Side-chain replacements in a nanobody against a Chitinolyticbacter BspC domain-containing protein

The starting design was a nanobody (VHH) that set all three CDR loops against a largely helical face of its target, a BspC domain-containing protein from Chitinolyticbacter. All structures and binding outcomes described here were computed, not measured.

Target sequence, possibly one domain of the protein: MNRLLLPLLLAAPLLASAAEAPQAVSADVIRCYERLLERVPKRTPYSSILASESQLAAGQVERQRSAFSSRISQPVDARVIIRGTGWRERTEVPLWLKCGLNNGQIVTWEVEKRVSQNPS

Starting nanobody: QVQLVQSGGGLVQAGGSLRLSCAASVRNFILFSMGWYRQAPGKQRELVADIFSSGSANYADSGKGRFTISRDNAKNTVYLQMNRLKPEDTAVYYCHARDIVRPGKEAWGQGTQVTVSS

Folding the sequences together gives this model.
């Protein structure tokens, strides 16, 4: 009686790189950016704004009660900060794209030239 | 680059309803503003509704209160629910996508006929 031992197939683990997933972007960051796309050309000297997918993914939501900025004292419970650019007088200008929220609603916004590592 | 595939449409009697669907072939759907346009014979293509990834929607006056735009970001799909249809709603309906991070980048679906008989 021949007992056939099944050969153990040594399957080397194939480490496949995970497919590049879409970058996660905060809902509040998207809401802010969409508002500013609409408002900035109508209310400021910038004819347009732009933020890349990576800049939107790096957008920050600061959940802290404070005054919105050094120039706008509106109290807010969250602040959205996005690195982007604006177009003004045929020149691309680095901007802070900013929104202030209360209870999930945008109550104020500002675009500010990026002259430091942090917005005012 | 962006491909939009529409479904739905057809013939319906006045007062009826239809739901249009549009599936987008994109890597990051939340970076697209989606919309529906329509074009009746001999007329300019006109906006019906659009919707941001945030869920904020805008409606043309002609369909306000009767039409509802929605999106399912998990399925890369936008919908138009059309209720209380009128013969004046007869047109070819087009899905539209606009890239919010690449100005001027947009795409159109193939179009679907909606016909409302009296």
């Amino acid at each position: 009686m021949n007992r056939l031992l099944l050969p153990l197939l040594l399957a080397a683990p194939l480490l496949a790189s995970a497919a590049e997933a879409p970058q996660a972007v905060s809902a509040d960051v998207i809401r802010c950016y969409e508002r500013l796309l609409e408002r900035v050309p109508k209310r400021t000297p910038y004819s347009s704004i732009l933020a890349s997918e990576s800049q939107l993914a790096a957008g920050q939501v600061e959940r802290q009660r404070s005054a919105f900025s050094s120039r706008i004292s509106q109290p807010v419970d969250a602040r959205v900060i996005i690195r982007g650019t604006g177009w003004r007088e045929r020149t691309e200008v680095p901007l802070w794209l900013k929104c202030g929220l209360n209870n999930g609603q945008i109550v104020t916004w500002e675009v500010e030239k990026r002259v430091s590592q942090n917005p005012s | 680059q962006v491909q939009l595939v529409q479904s739905g449409g057809g013939l319906v009697q006045a007062g009826g309803s239809l739901r249009l669907s549009c599936a987008a072939s994109v890597r990051n759907f939340i970076l697209f503003s989606m919309g529906w346009y329509r074009q009746a014979p001999g007329k300019q293509r006109e906006l019906v509704a659009d919707i941001f990834s945030s869920g904020s929607a805008n409606y043309a006056d002609s369909g306000k209160g009767r039409f509802t735009i929605s999106r399912d970001n998990a399925k890369n799909t936008v919908y138009l629910q059309m209720n209380r249809l009128k013969p004046e709603d007869t047109a070819v309906y087009y899905c539209h996508a606009r890239d919010i991070v690449r100005p001027g980048k947009e795409a159109w679906g193939q179009g679907t006929q909606v016909t409302v008989s009296s």

Residues are numbered sequentially along each chain, not by an antibody scheme. In CDR1, R27, N28 and L31 gathered around target E53. In CDR2, F52, S53 and S54 surrounded target E34, while I100 in CDR3 met target Y33. Each design was built from, and compared with, the best one so far, called the parent.

The first design carried S53Y, replacing a serine that hydrogen-bonded to target E34 alongside a backbone bond to the same residue. For this replacement, the model expected binding to rise sharply. The tyrosine kept the backbone bond and lay against target I30, while binder I100 and V101 gained contacts with target L37 and S52, respectively. Covering a hydrophobic patch of helix with a broad ring was probably worth more than the serine's hydrogen bond. This design became the parent.

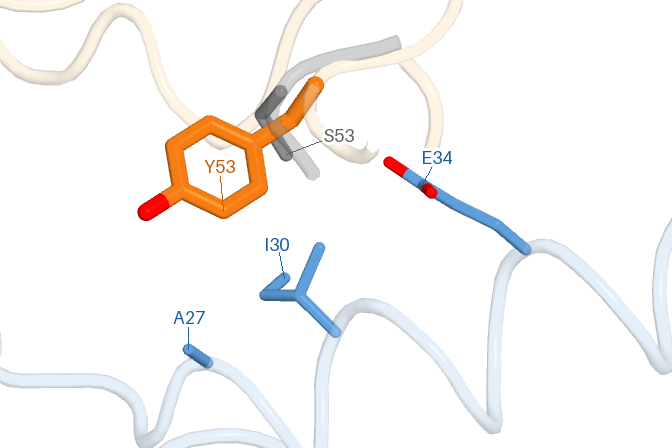
S53Y near target A27, I30 and E34, with the old side chain in gray, the new one in orange and target residues in blue. Each close-up shows one of several predicted models, with close polar atoms joined by dashes; a bond that most other predictions lack is treated as absent in the text.

The next design combined I30R and I100L. Binder I30 had touched the target's own I30, and binder I100 had rested on target Y33 and L37, with a backbone hydrogen bond to Y33. The binder with both was a stronger predicted hit than the parent. R30 stayed against target I30 and added a hydrogen bond to the backbone of target V25. L100 kept the backbone bond and the contact with target L37. Elsewhere, binder Y53 reached target A27, and binder N28 left target P22. Arginine may suit this spot by offering a nonpolar stem and a polar tip, though neither replacement was tested alone. Both were carried forward.

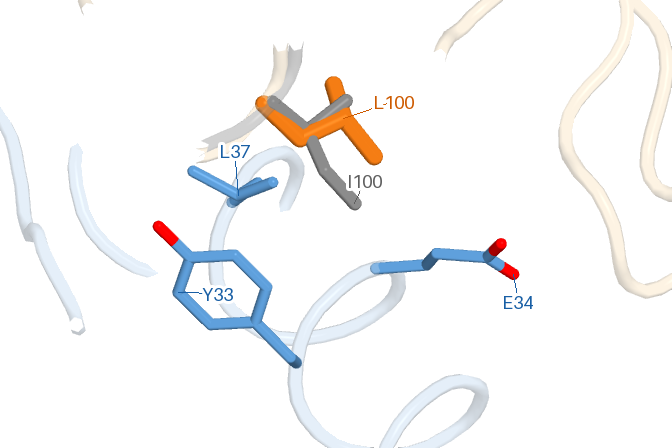
I100L beside target Y33, E34 and L37.

R27K, L31V and L100M came together. Binder R27 had formed a salt bridge with target E53, L31 had touched target I30 and E53, and L100 had met target Y33 and L37. The set was predicted to weaken binding greatly. The nanobody could not be placed reliably, so there were no contacts to explain why such conservative changes cost so much.

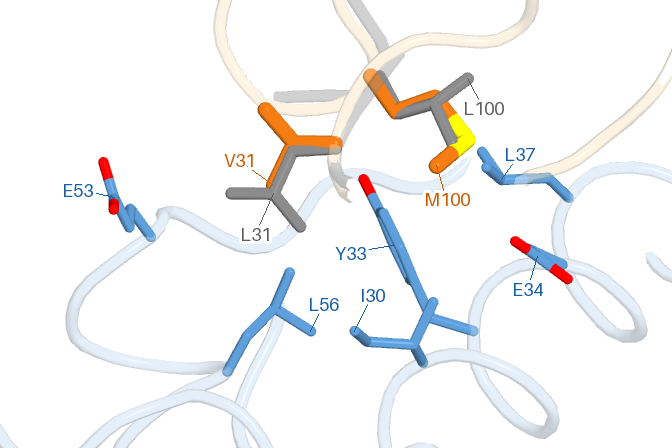
L100M and L31V, overlaid on the parent's pose, with target I30, Y33, L37 and E53.

Another design made N28D, G55S and V101T. In the parent, N28 had only grazed target E53, G55 had no lasting contact, and V101 had leaned on target S52. The model expected binding to fall steeply. The nanobody sat differently, with D28 in a salt bridge to target R31, T101 against target A27, and S55 brushing target Y33 and L37. The added negative charge may have favored a basic neighbor over an acidic one, but its share of the loss was unclear.

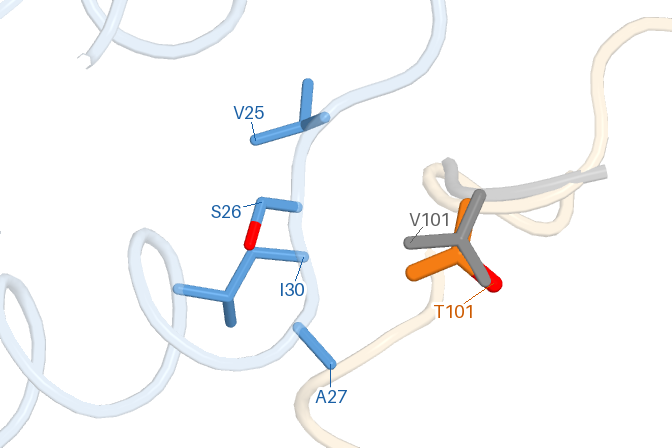
V101T near target V25, S26, A27 and I30, with the parent overlaid on the new pose.

R30I and Y53S restored starting residues and were joined by A57T. Binder R30 had engaged target V25 and I30, Y53 had engaged target A27, I30 and E34, and A57 had no regular partner. This binder was a far weaker predicted hit than the parent. Position 30 kept only its packing and position 53 only its backbone bond, and binder V101 left target S52. New CDR1 contacts with target A21 and P22 did not compensate. Given the first design, losing the tyrosine was a likely contributor.

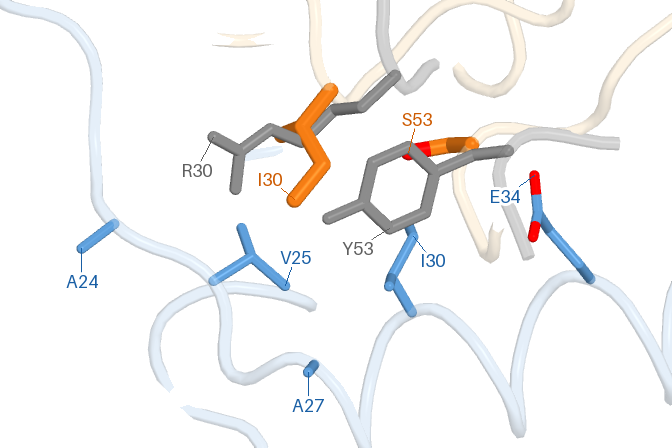
Y53S and R30I with target A24, V25, A27, I30 and E34.

L100N alone replaced the leucine that lay on target L37 and made a backbone hydrogen bond with target Y33. It greatly weakened predicted binding. No dependable pose emerged, but a polar amide is plausibly a poor substitute for leucine beside these hydrophobic side chains.

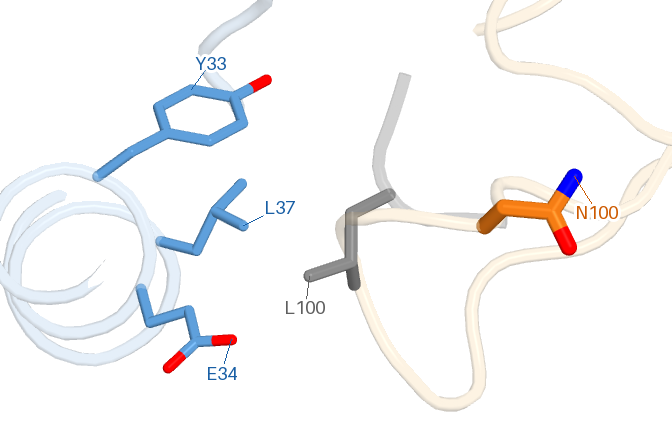
L100N beside target Y33, E34 and L37.

N28D was then made by itself, at the asparagine that lightly touched target E53. The model expected binding to fall. The aspartate put its negative charge close to that glutamate, and since the side chain hardly changed in size, repulsion was the likely cause.

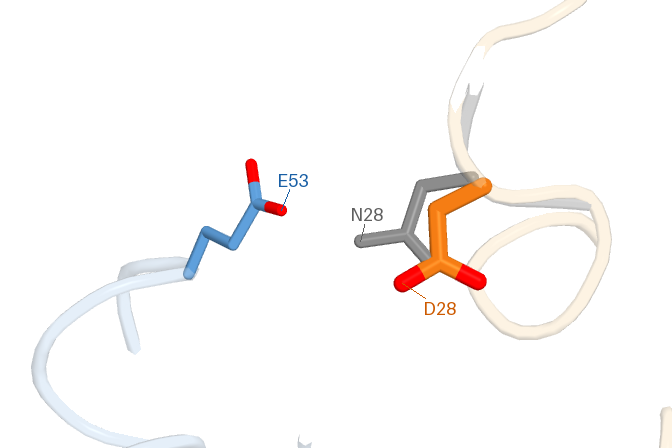
N28D next to target E53.

The following design held R27T, L31F and S54G. Binder R27 had paired with target E53, L31 had lain against target I30 and E53, and S54 had touched target R31 and hydrogen-bonded to target E34. It was modelled as a much weaker hit than the parent. The pose shifted, T27 and G54 made no lasting contacts, F31 touched only target I30, and binder Y53 came off target A27. Giving up polar bonds to both glutamates probably mattered, and the bulkier F31 may have added to the shift.

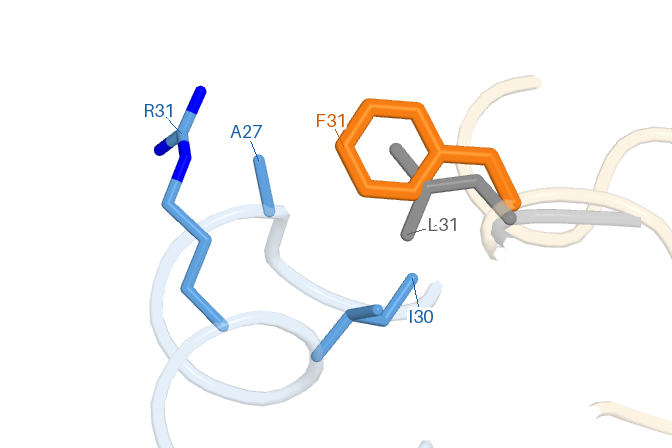
L31F near target A27, I30 and R31, with the parent overlaid on the new pose.

L31I and Y53V changed binder residues that shared target I30, the leucine also reaching target E53 and the tyrosine target A27 and E34. The pair was predicted to weaken binding severely. The model found no trustworthy placement. Both new side chains branch close to the backbone and may fit this surface poorly, though no contacts were available to confirm it.

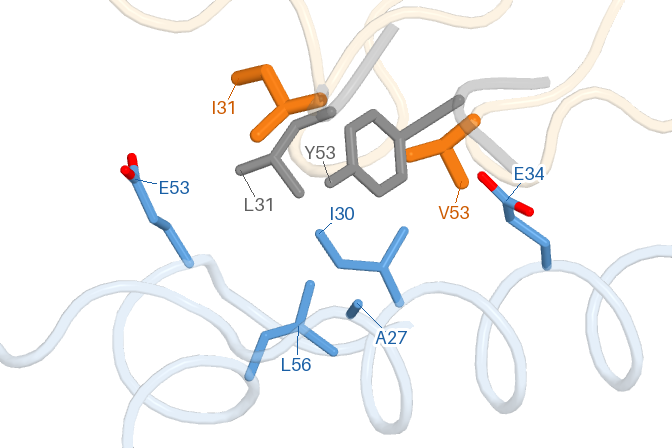
Y53V and L31I, overlaid on the parent's pose, with target A27, I30, E34 and E53.

Next came R27Y, F52G and S54D. Binder R27 had bridged to target E53, F52 had rested on target E34 and E38, and S54 had met target R31 and E34. The model expected binding to drop a long way. The pose was uncertain, but on chemical grounds the design removed a charge pair and a packing ring while adding an acid near target E34, any of which could have hurt.

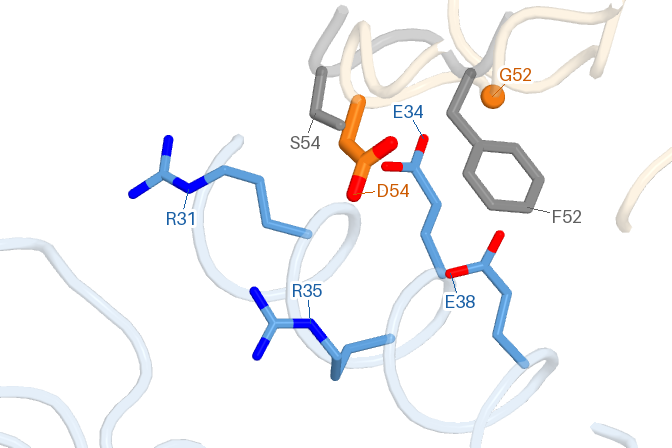
S54D and F52G, overlaid on the parent's pose, with target R31, E34, R35 and E38.

L31Y and Y53F replaced the leucine on target I30 and E53 and the tyrosine on target A27, I30 and E34. The resulting binder was a far weaker predicted hit than the parent. It adopted another pose, with Y31 on target A27 and I30, and F53 among target I30, Y33, E34 and L56. A larger residue at 31 may have displaced the ring at 53, though the missing hydroxyl could also have contributed.

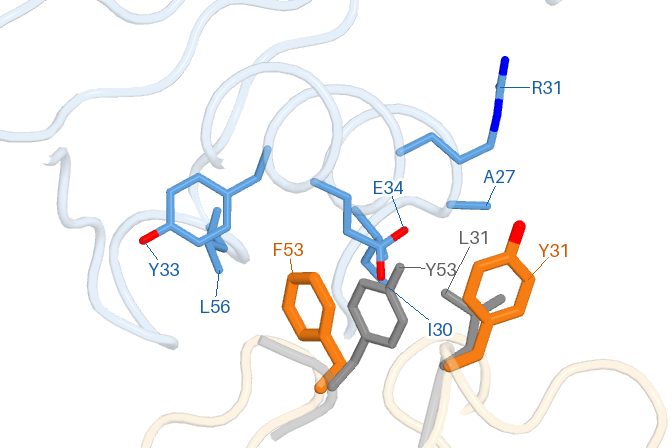
Y53F and L31Y near target A27, I30, Y33, E34 and L56, with the parent overlaid on the new pose.

R30E, Y53S and L100I were made together. Binder R30 had bonded to the backbone of target V25, Y53 had covered target A27 and I30, and L100 had sat on target L37. The combination greatly weakened computed binding. With no reliable pose, the cause stayed open, but the tyrosine ring was gone, and glutamate cannot donate a hydrogen bond as arginine does.

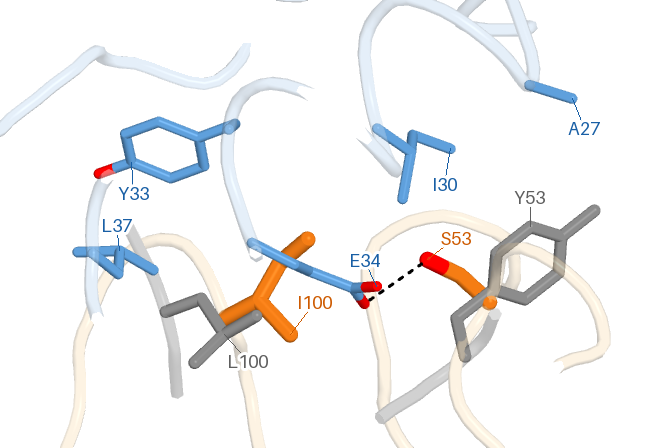
L100I and Y53S with target A27, I30, Y33, E34 and L37.

Y53S was also paired with L100Y, changing the binder's ring on target A27 and I30 and its leucine on target L37. The model expected binding to fall sharply. Y100 touched target L37 and E34 and hydrogen-bonded to the latter, while S53 kept only the backbone bond. Binder R30 lost its bond to target V25, and binder S54 its packing against target R31. A tyrosine in CDR3 apparently could not make up for the one removed from CDR2.

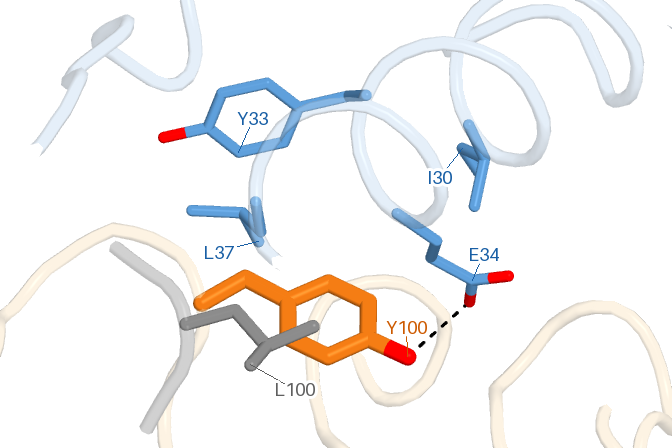
L100Y with target I30, Y33, E34 and L37.

R27L alone replaced the arginine in the salt bridge with target E53. This binder was a weaker predicted hit than the parent. The leucine found no steady partner, suggesting that the charge pair was what made the position useful.

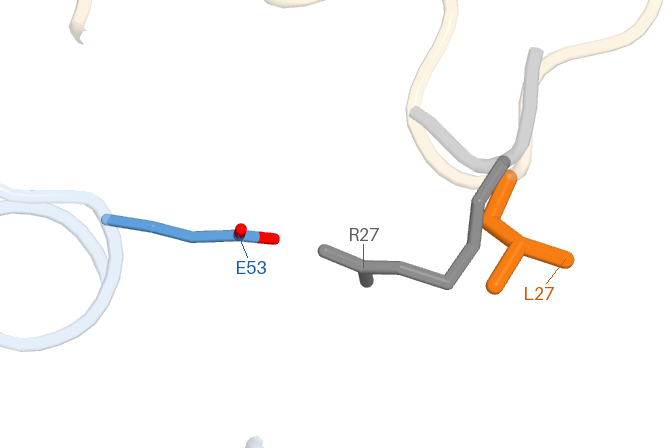
R27L next to target E53.

A further design carried S33L, F52Y and V101T. Binder S33 had made no persistent contact, F52 had lain on target E34 and E38, and V101 had touched target S52. The set was predicted to improve binding. Y52 kept the ring's packing and added a hydrogen bond to target E38, T101 touched target E53 as well as S52, and L33 still had no regular partner. Hydroxyl groups may suit these polar, acidic patches, but no single replacement could be credited. All three passed into the new parent.

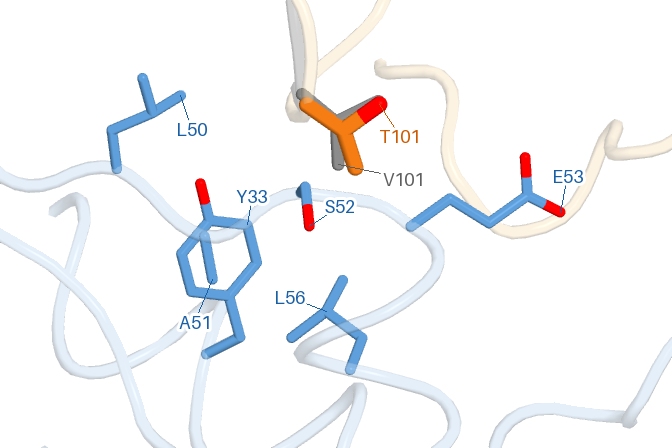
V101T among target Y33, L50, A51, S52, E53 and L56.

On that parent, Y53L replaced the tyrosine that lay against target I30 and made a backbone bond with target E34. The model expected binding to fall steeply. The leucine kept both interactions, although binder Y52 no longer packed against target E38. The contacts hardly explained so large a loss, which suggested that tyrosine's size and shape mattered beyond simple hydrophobic contact.

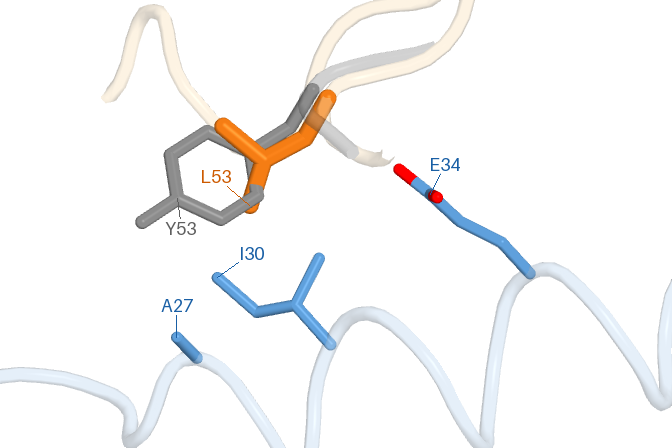
Y53L near target A27, I30 and E34.

Y53T and S54G changed the same tyrosine and the neighboring serine, which had touched target R31 and hydrogen-bonded to target E34. The binder with both was a much weaker predicted hit than the parent. T53 kept the contact with target I30 and the backbone bond, and added a hydrogen bond to target E34. G54 retained only a backbone bond, and binder Y52 again lost its packing against target E38. The new bond seemingly could not repay the loss of the ring and the serine side chain.

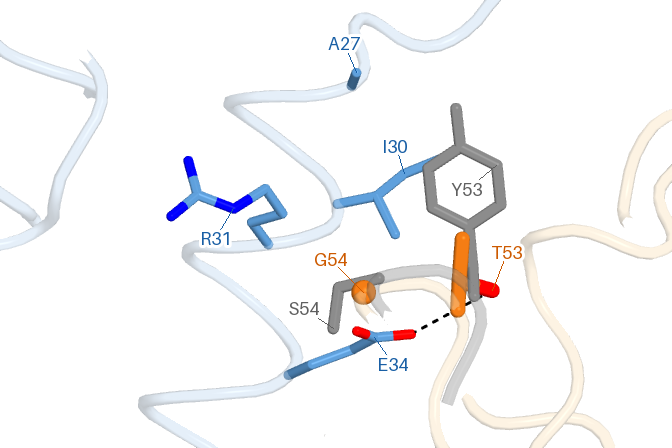
Y53T and S54G with target A27, I30, R31 and E34.

The best design overall carried I30R, S33L, F52Y, S53Y, I100L and V101T. Its interface was modelled with confidence, and it was predicted to bind far better than the start.

Final nanobody: QVQLVQSGGGLVQAGGSLRLSCAASVRNFRLFLMGWYRQAPGKQRELVADIYYSGSANYADSGKGRFTISRDNAKNTVYLQMNRLKPEDTAVYYCHARDLTRPGKEAWGQGTQVTVSS

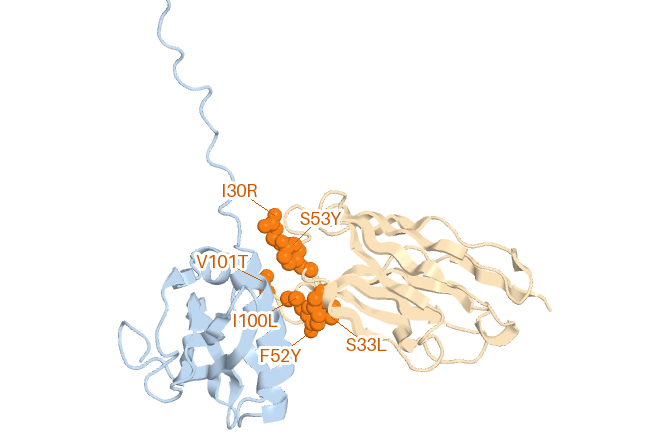
The whole final complex, with the target in pale blue, the binder in pale orange and side chains that differ from the start as orange spheres.

Overall, the predictions favored a binder that covered the target's hydrophobic I30 and L37 while supplying polar partners to its E34, E38 and E53. The clearest preference was for tyrosine at binder position 53, over both serine and leucine, sharing target I30 with binder L31 and R30. Single replacements also supported a hydrophobic residue such as leucine at binder position 100 against target L37, and a positive R27 with a neutral N28 beside target E53. With support only from combined replacements, the predictions favored binder R30 reaching the backbone of target V25, Y52 bonding to target E38, S54 bonding to target E34, and T101 against target S52 and E53. They disfavored smaller side chains at binder position 53, asparagine at 100, an acid at 28 and loss of the charge at 27. Every design that changed binder L31 or S54 also had much weaker predicted binding, though neither was changed alone.